Researcher: The surface this binder covers on the bacterial transcription elongation factor GreA is mostly helical, with a short loop at one end.

The target is: MDNHNDKIQFTPSGLEELKTELTELKDLKLPSAIERVARARDFGDLSENAEYHAAKEELSFIEGRLEELEDIIAKAQVVGSPSHGSIDIGCKVTIDLNGSEHTYEIVGDWEADPLKKKISHTSPLGQALLGKKKGESVEFEAPAGKVVYKIKKIH

The starting minibinder, 64 residues long, is: MSPLLARLKFEIHLVVYEIDVEFGELDEARPALFVMLGIDPRNASEKDLEAFDALLRQYRRQRQ

This is the structural model for those sequences.
Amino acid sequence: MDNHNDKIQFTPSGLEELKTELTELKDLKLPSAIERVARARDFGDLSENAEYHAAKEELSFIEGRLEELEDIIAKAQVVGSPSHGSIDIGCKVTIDLNGSEHTYEIVGDWEADPLKKKISHTSPLGQALLGKKKGESVEFEAPAGKVVYKIKKIH
Amino acid sequence: MSPLLARLKFEIHLVVYEIDVEFGELDEARPALFVMLGIDPRNASEKDLEAFDALLRQYRRQRQ
């Protein structure tokens, strides 16, 4: 049995967004930050030069983000097919809870954004929804107790 | 780590190092450069320092 614990699951679009950010950092932000450091040296006295220190901080942020993105992308596994008849990563799902409809997109851990209704496939709600079909009831454990909803539509 | 990322990280720290050296300031970037090259920044050998200098000369020639 293969061990997939080292892989990070993404939708195709989510991975493309990360690759676009990596390219922007390498091609646009890093050269700009290097230029900013070079211009700041013209102010002299580096120990008292707030612009030099700010520019170095920007370089440090860019370096850290480059490392993080490369590691994530190297571990990435593109998954999900919205053409399935059951819920899988990449699906958008409408559920009914006590007469209220909620629409979520099932995404990878790194794409999760509760404000945009993107829930991780590893979250309690995501796990409860995976593999279910339209019309099924889903039960999961929330901090306040068990919650039951019905799957209304898989988009 | 990819070869491209390794090169980018080296260039980031080299830029800061060269400016710090130009102004005689604290060499905060040098320890990072040494670690990237496998050099113990607290116990760099004479051969390690010569290899570092050779890399600096090579990098400066490429930049013009």

How do they meet?

Modeller: The structures, and every verdict on binding, come from a computer model's assessment of the interface, not from measurement. The binder's first helix lays L5, L8, I12, V15, V16 and I19 along a strip that includes target L66, L30, L59, I34, K56 and V37. Binder F23 and E25 meet the target loop at L46. Binder K9, E22 and E28 form salt bridges with target E67, R41 and K56, respectively.

Researcher: Call the best design so far the template. How does the V16L mutant stack up against it?

Modeller: Far behind on predicted binding. Binder V16 rests against target K56, and with leucine the model cannot place the binder reliably. The longer side chain may be hard to accommodate in this particular sequence.

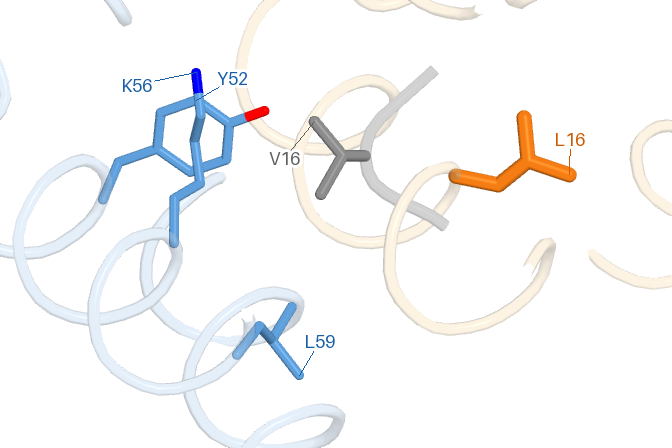
V16L overlaid on the template's pose, with the old side chain gray, the new one orange, and target Y52, K56 and L59 blue. In every panel, a dashed line is a polar contact in that particular model; some don't hold up in repeat predictions, and the text doesn't count them.

Researcher: Do V16A, I19A and F23W make a better binder?

Modeller: No, a much worse one in the prediction, with no dependable placement. The alanines trim side chains that touch target K56, V37 and Y52, while tryptophan adds bulk by target G44 and L46. Either lost packing or crowding could be responsible.

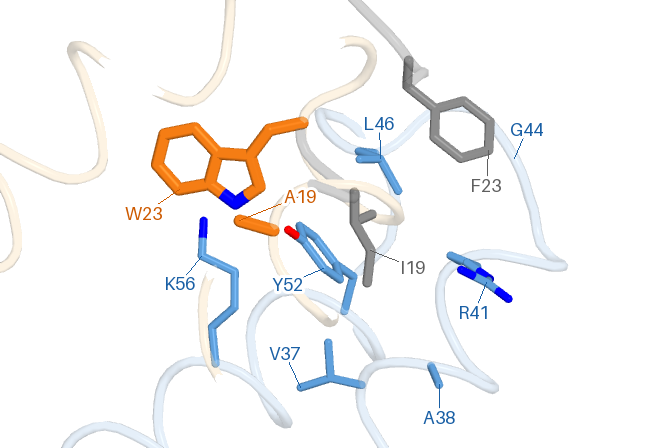
I19A and F23W on the template's pose, near target V37, R41, L46 and Y52.

Researcher: If we make S2R, D20M and E25I, do we lose affinity?

Modeller: Yes, predicted affinity falls sharply. In the template, S2 hydrogen-bonds to target E70, D20 to target Y52, and E25 lies against target L46. The mutant's position is uncertain, and no single swap can be blamed.

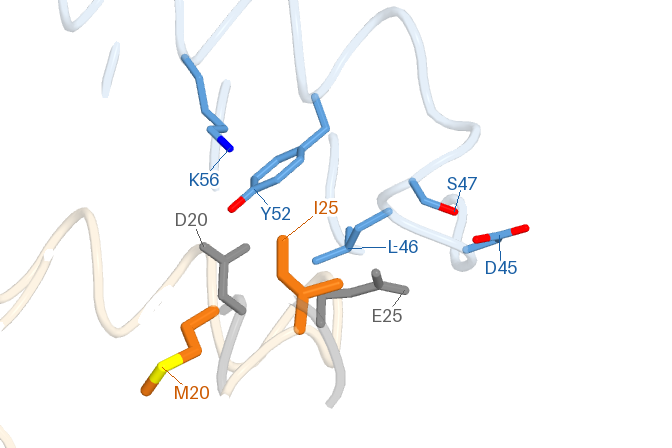
D20M and E25I on the template's pose, near target L46, S47 and Y52.

Researcher: Tell me what Q62M does to affinity.

Modeller: It leaves computed affinity about unchanged. Neither side chain makes lasting contact with the target from this spot in the binder's third helix. The template stays.

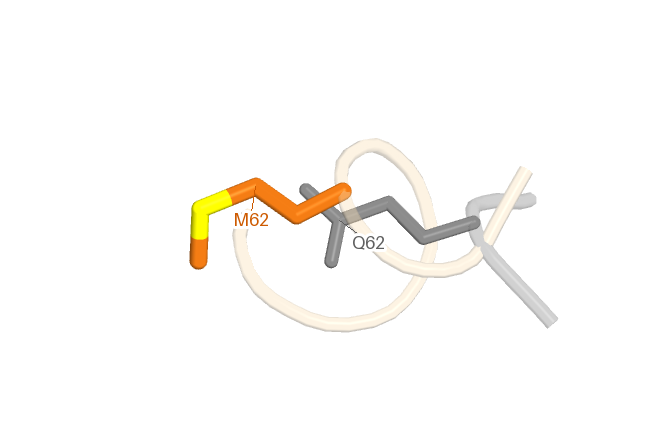
Q62M, with no target residue close enough to draw.

Researcher: How does the mutant with S2N, L5R and I19Q compare?

Modeller: Far behind on modelled binding, and without a settled pose. Binder L5 packs against target L66, E67 and E70, and binder I19 sits among target V37, R41, L46 and Y52. Polar replacements plausibly spoil that packing, though the swap at S2, which bonds to target E70, may contribute.

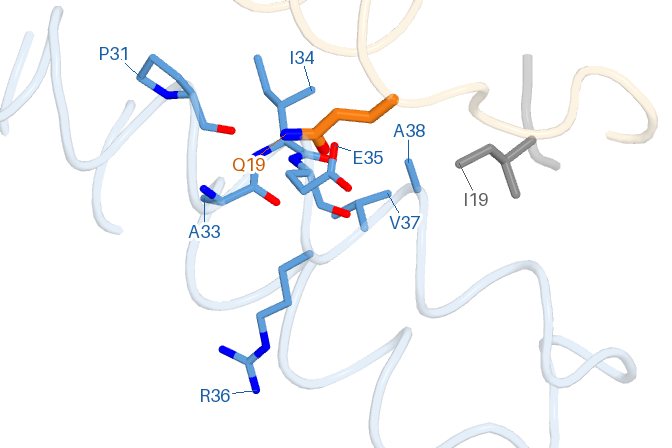
I19Q on the template's pose, near target I34, V37 and A38.

Researcher: Do L5R, D20L and F23E improve the binder?

Modeller: No, it is predicted to be far worse, and its placement is unclear. Charges replace hydrophobic side chains beside target L66 and L46, and leucine cannot keep D20's hydrogen bond to target Y52. Any of these could matter.

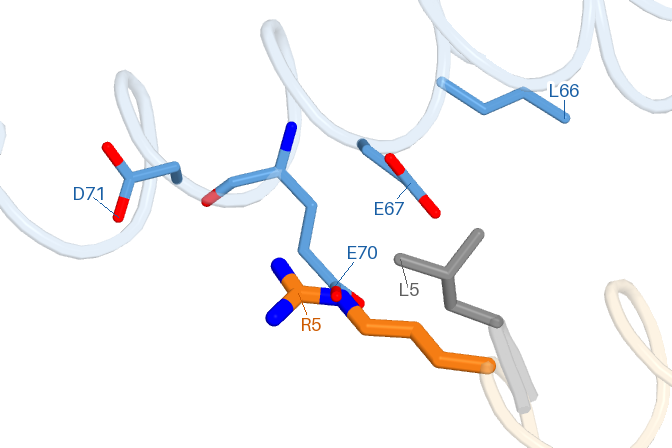
L5R on the template's pose, near target L66, E67 and E70.

Researcher: Does K9F cost us affinity?

Modeller: Yes, expected affinity falls. Binder K9 lies along target E63 and E67, pairing with the latter's charge. Phenylalanine gives no trustworthy pose, perhaps because a neutral ring suits this acidic patch poorly.

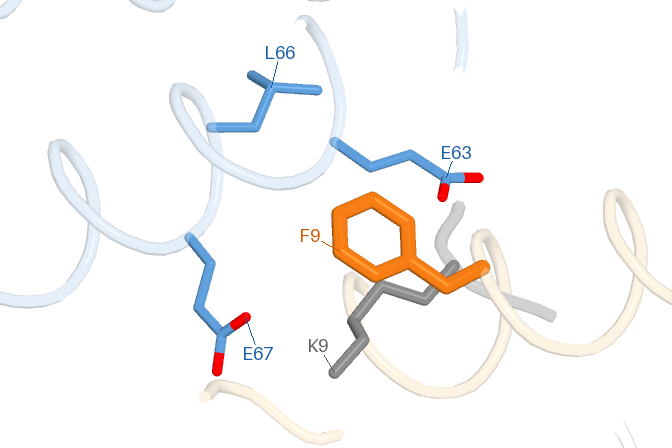
K9F beside target E63, L66 and E67.

Researcher: Tell me what H13A does to affinity.

Modeller: It lowers predicted affinity greatly. Binder H13 both touches and hydrogen-bonds to target E63. Alanine is short and has no polar group, which may be why the complex becomes ill-defined.

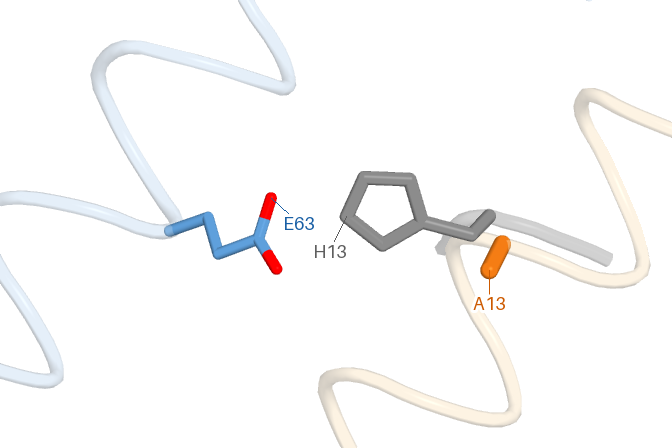
H13A beside target E63.

Researcher: Where does I19E stand against the template?

Modeller: Behind it on computed binding, with the docking in doubt. Target R41 might seem a partner for glutamate, but isoleucine also packs against target V37, L46 and Y52, so the site appears to prefer a hydrophobic side chain.

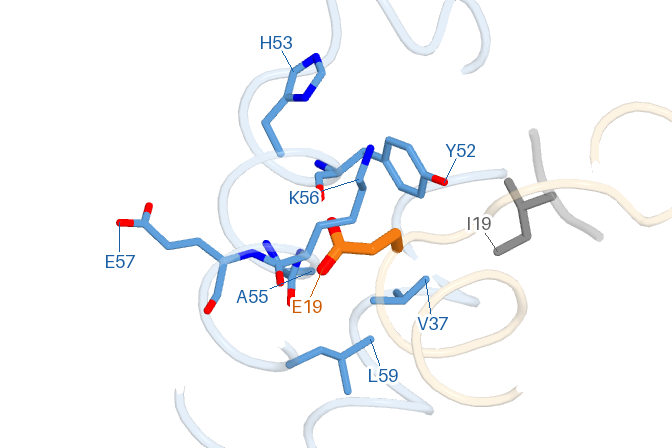
I19E on the template's pose, near target V37, Y52 and K56.

Researcher: Does K9W make a better binder?

Modeller: No, the model predicts a far worse one and finds no convincing arrangement. Like phenylalanine, tryptophan gives up the salt bridge to target E67, suggesting that aromatic bulk cannot replace positive charge here.

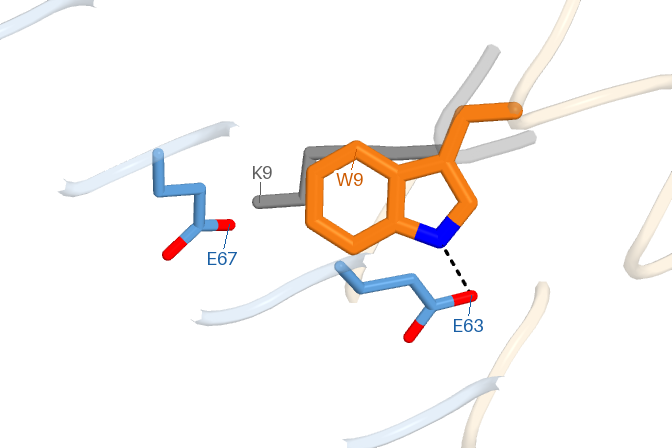
K9W beside target E63 and E67.

Researcher: If we make F34N, do we lose affinity?

Modeller: No, we are predicted to gain it, and this mutant becomes the template. Position 34 is in the binder's second helix, where neither residue consistently touches the target, so the contacts don't explain the gain.

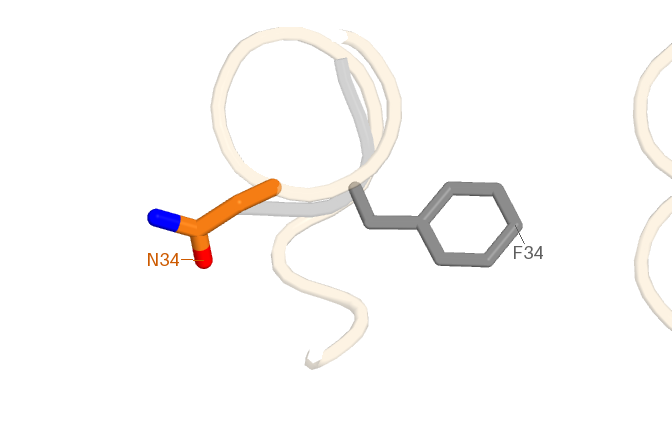
F34N, with no target residue near enough to show.

Researcher: Tell me what L5S, E22L and F23D do to affinity.

Modeller: They lower modelled affinity steeply, leaving the pose unresolved. Binder E22's charge pairing with target R41 goes, as do the hydrophobic side chains against target L66 and L46. These losses can't be weighed separately.

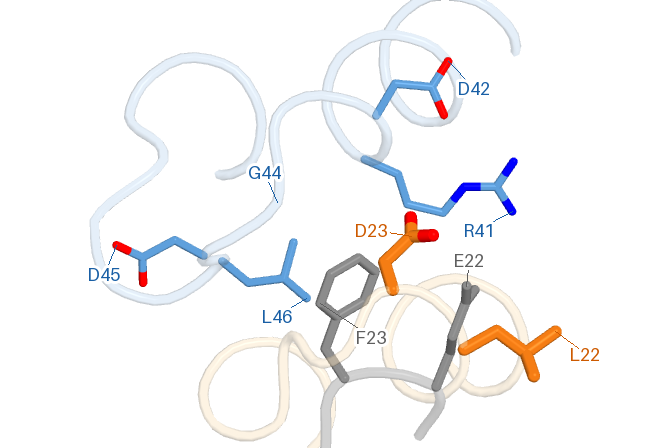
F23D and E22L on the template's pose, near target R41, G44 and L46.

Researcher: How does E28F stack up?

Modeller: Far behind on predicted binding. Binder E28 reaches from the second helix to form a salt bridge with target K56. With no reliable structure for the mutant, I can't tell whether the missing charge or the added ring is the trouble.

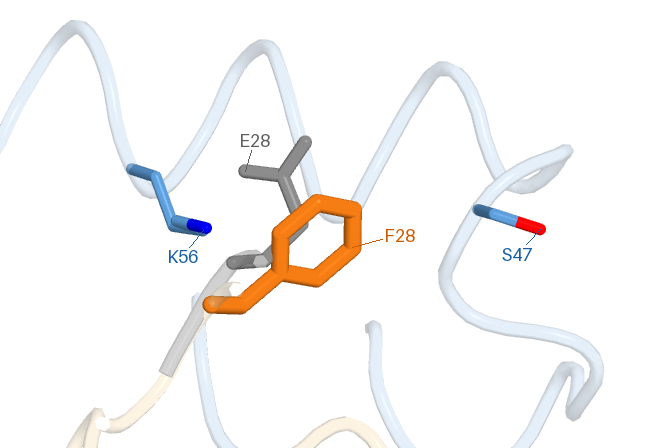
E28F beside target S47 and K56.

Researcher: Do L5I, V16L and L33A make a better binder?

Modeller: No, a worse one by prediction. Binder I5 keeps target L66 and E70, trading E67 for L22 and L69. Binder L16 touches target L59 as well as K56, and position 33 has no steady contact either way. Elsewhere, binder S2 loses its hydrogen bond to target E70, while K9 exchanges the current template's salt bridge to target E63 for one to E70. The extra packing apparently fails to offset the other changes.

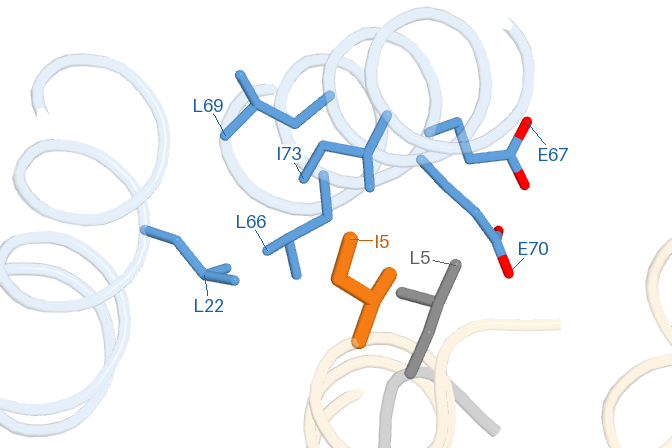
L5I among target L22, L66, L69 and E70.

Researcher: If we make I12M, V16L and Q62M, does affinity drop?

Modeller: No, computed affinity rises, and all three join F34N in the template. Binder M12 keeps target L30 and E63 and adds L59, while L16 reaches beyond target K56 to V37 and L59. M62 has no lasting contact. Binder L5 loses target L66, and E28 loses its bridge to target K56, so that bridge seems dispensable here. Flexible methionine may help accommodate the leucine that fares badly alone, but this mutant doesn't isolate any swap.

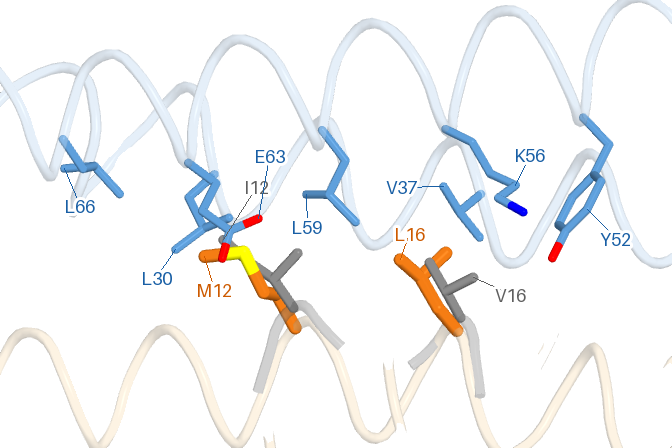
I12M and V16L among target L30, V37, K56, L59 and E63.

Researcher: Tell me what E25R does to affinity.

Modeller: It raises predicted affinity, and the swap is kept. In a binder loop, E25 only grazes target L46 and S47, whereas arginine lies against L46 and hydrogen-bonds to S47. Its long stem and hydrogen-donating tip probably suit that pair. Binder L8 also gains target L66, while L16 loses target V37 and D20 loses its bond to target Y52.

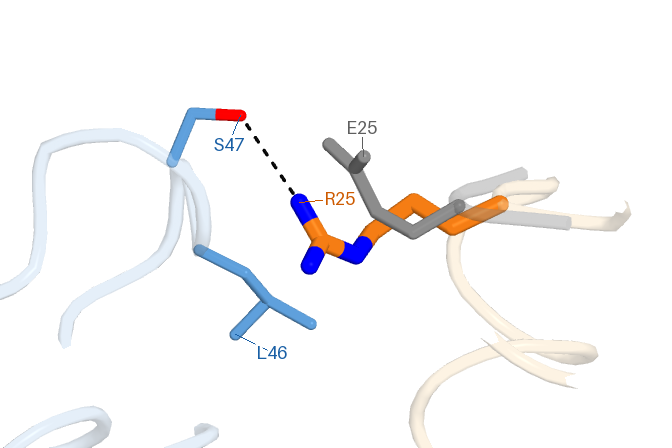
E25R beside target L46 and S47.

Researcher: Which design comes out best overall?

Modeller: The one carrying I12M, V16L, E25R, F34N and Q62M. It is predicted to bind far better than the start, with a confidently modelled interface.

Its sequence is: MSPLLARLKFEMHLVLYEIDVEFGRLDEARPALNVMLGIDPRNASEKDLEAFDALLRQYRRMRQ

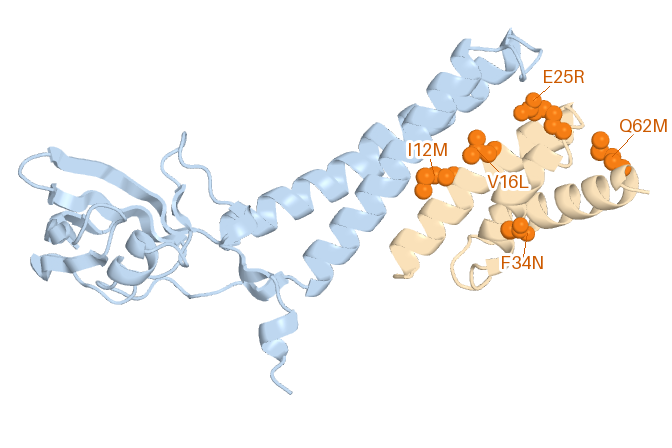
The final complex, with the target pale blue, the binder pale orange, and side chains that differ from the start as orange spheres.

Researcher: So what does this target want from a binder?

Modeller: The predictions favor a helix with a hydrophobic face: binder L8 and M12 against target L30, M12 and L16 against target L59, V15 against target I34, and I19 and F23 around target R41 and L46. Alongside it, they favor a positive residue at binder position 9 for target E63 and E67, and a hydrogen-bonding one at 13 for E63. Arginine at 25 suits the target loop. The best design also keeps an acid at 22 for target R41, and S2 and L5 by target E70, though none of these is changed alone.

They argue against aromatics at binder positions 9 and 28, alanine at 13, glutamate at 19, and combinations that make 5, 19 or 23 polar. Leucine at 16 depends on the surrounding sequence, and asparagine at 34 is favored even without steady contact with the target.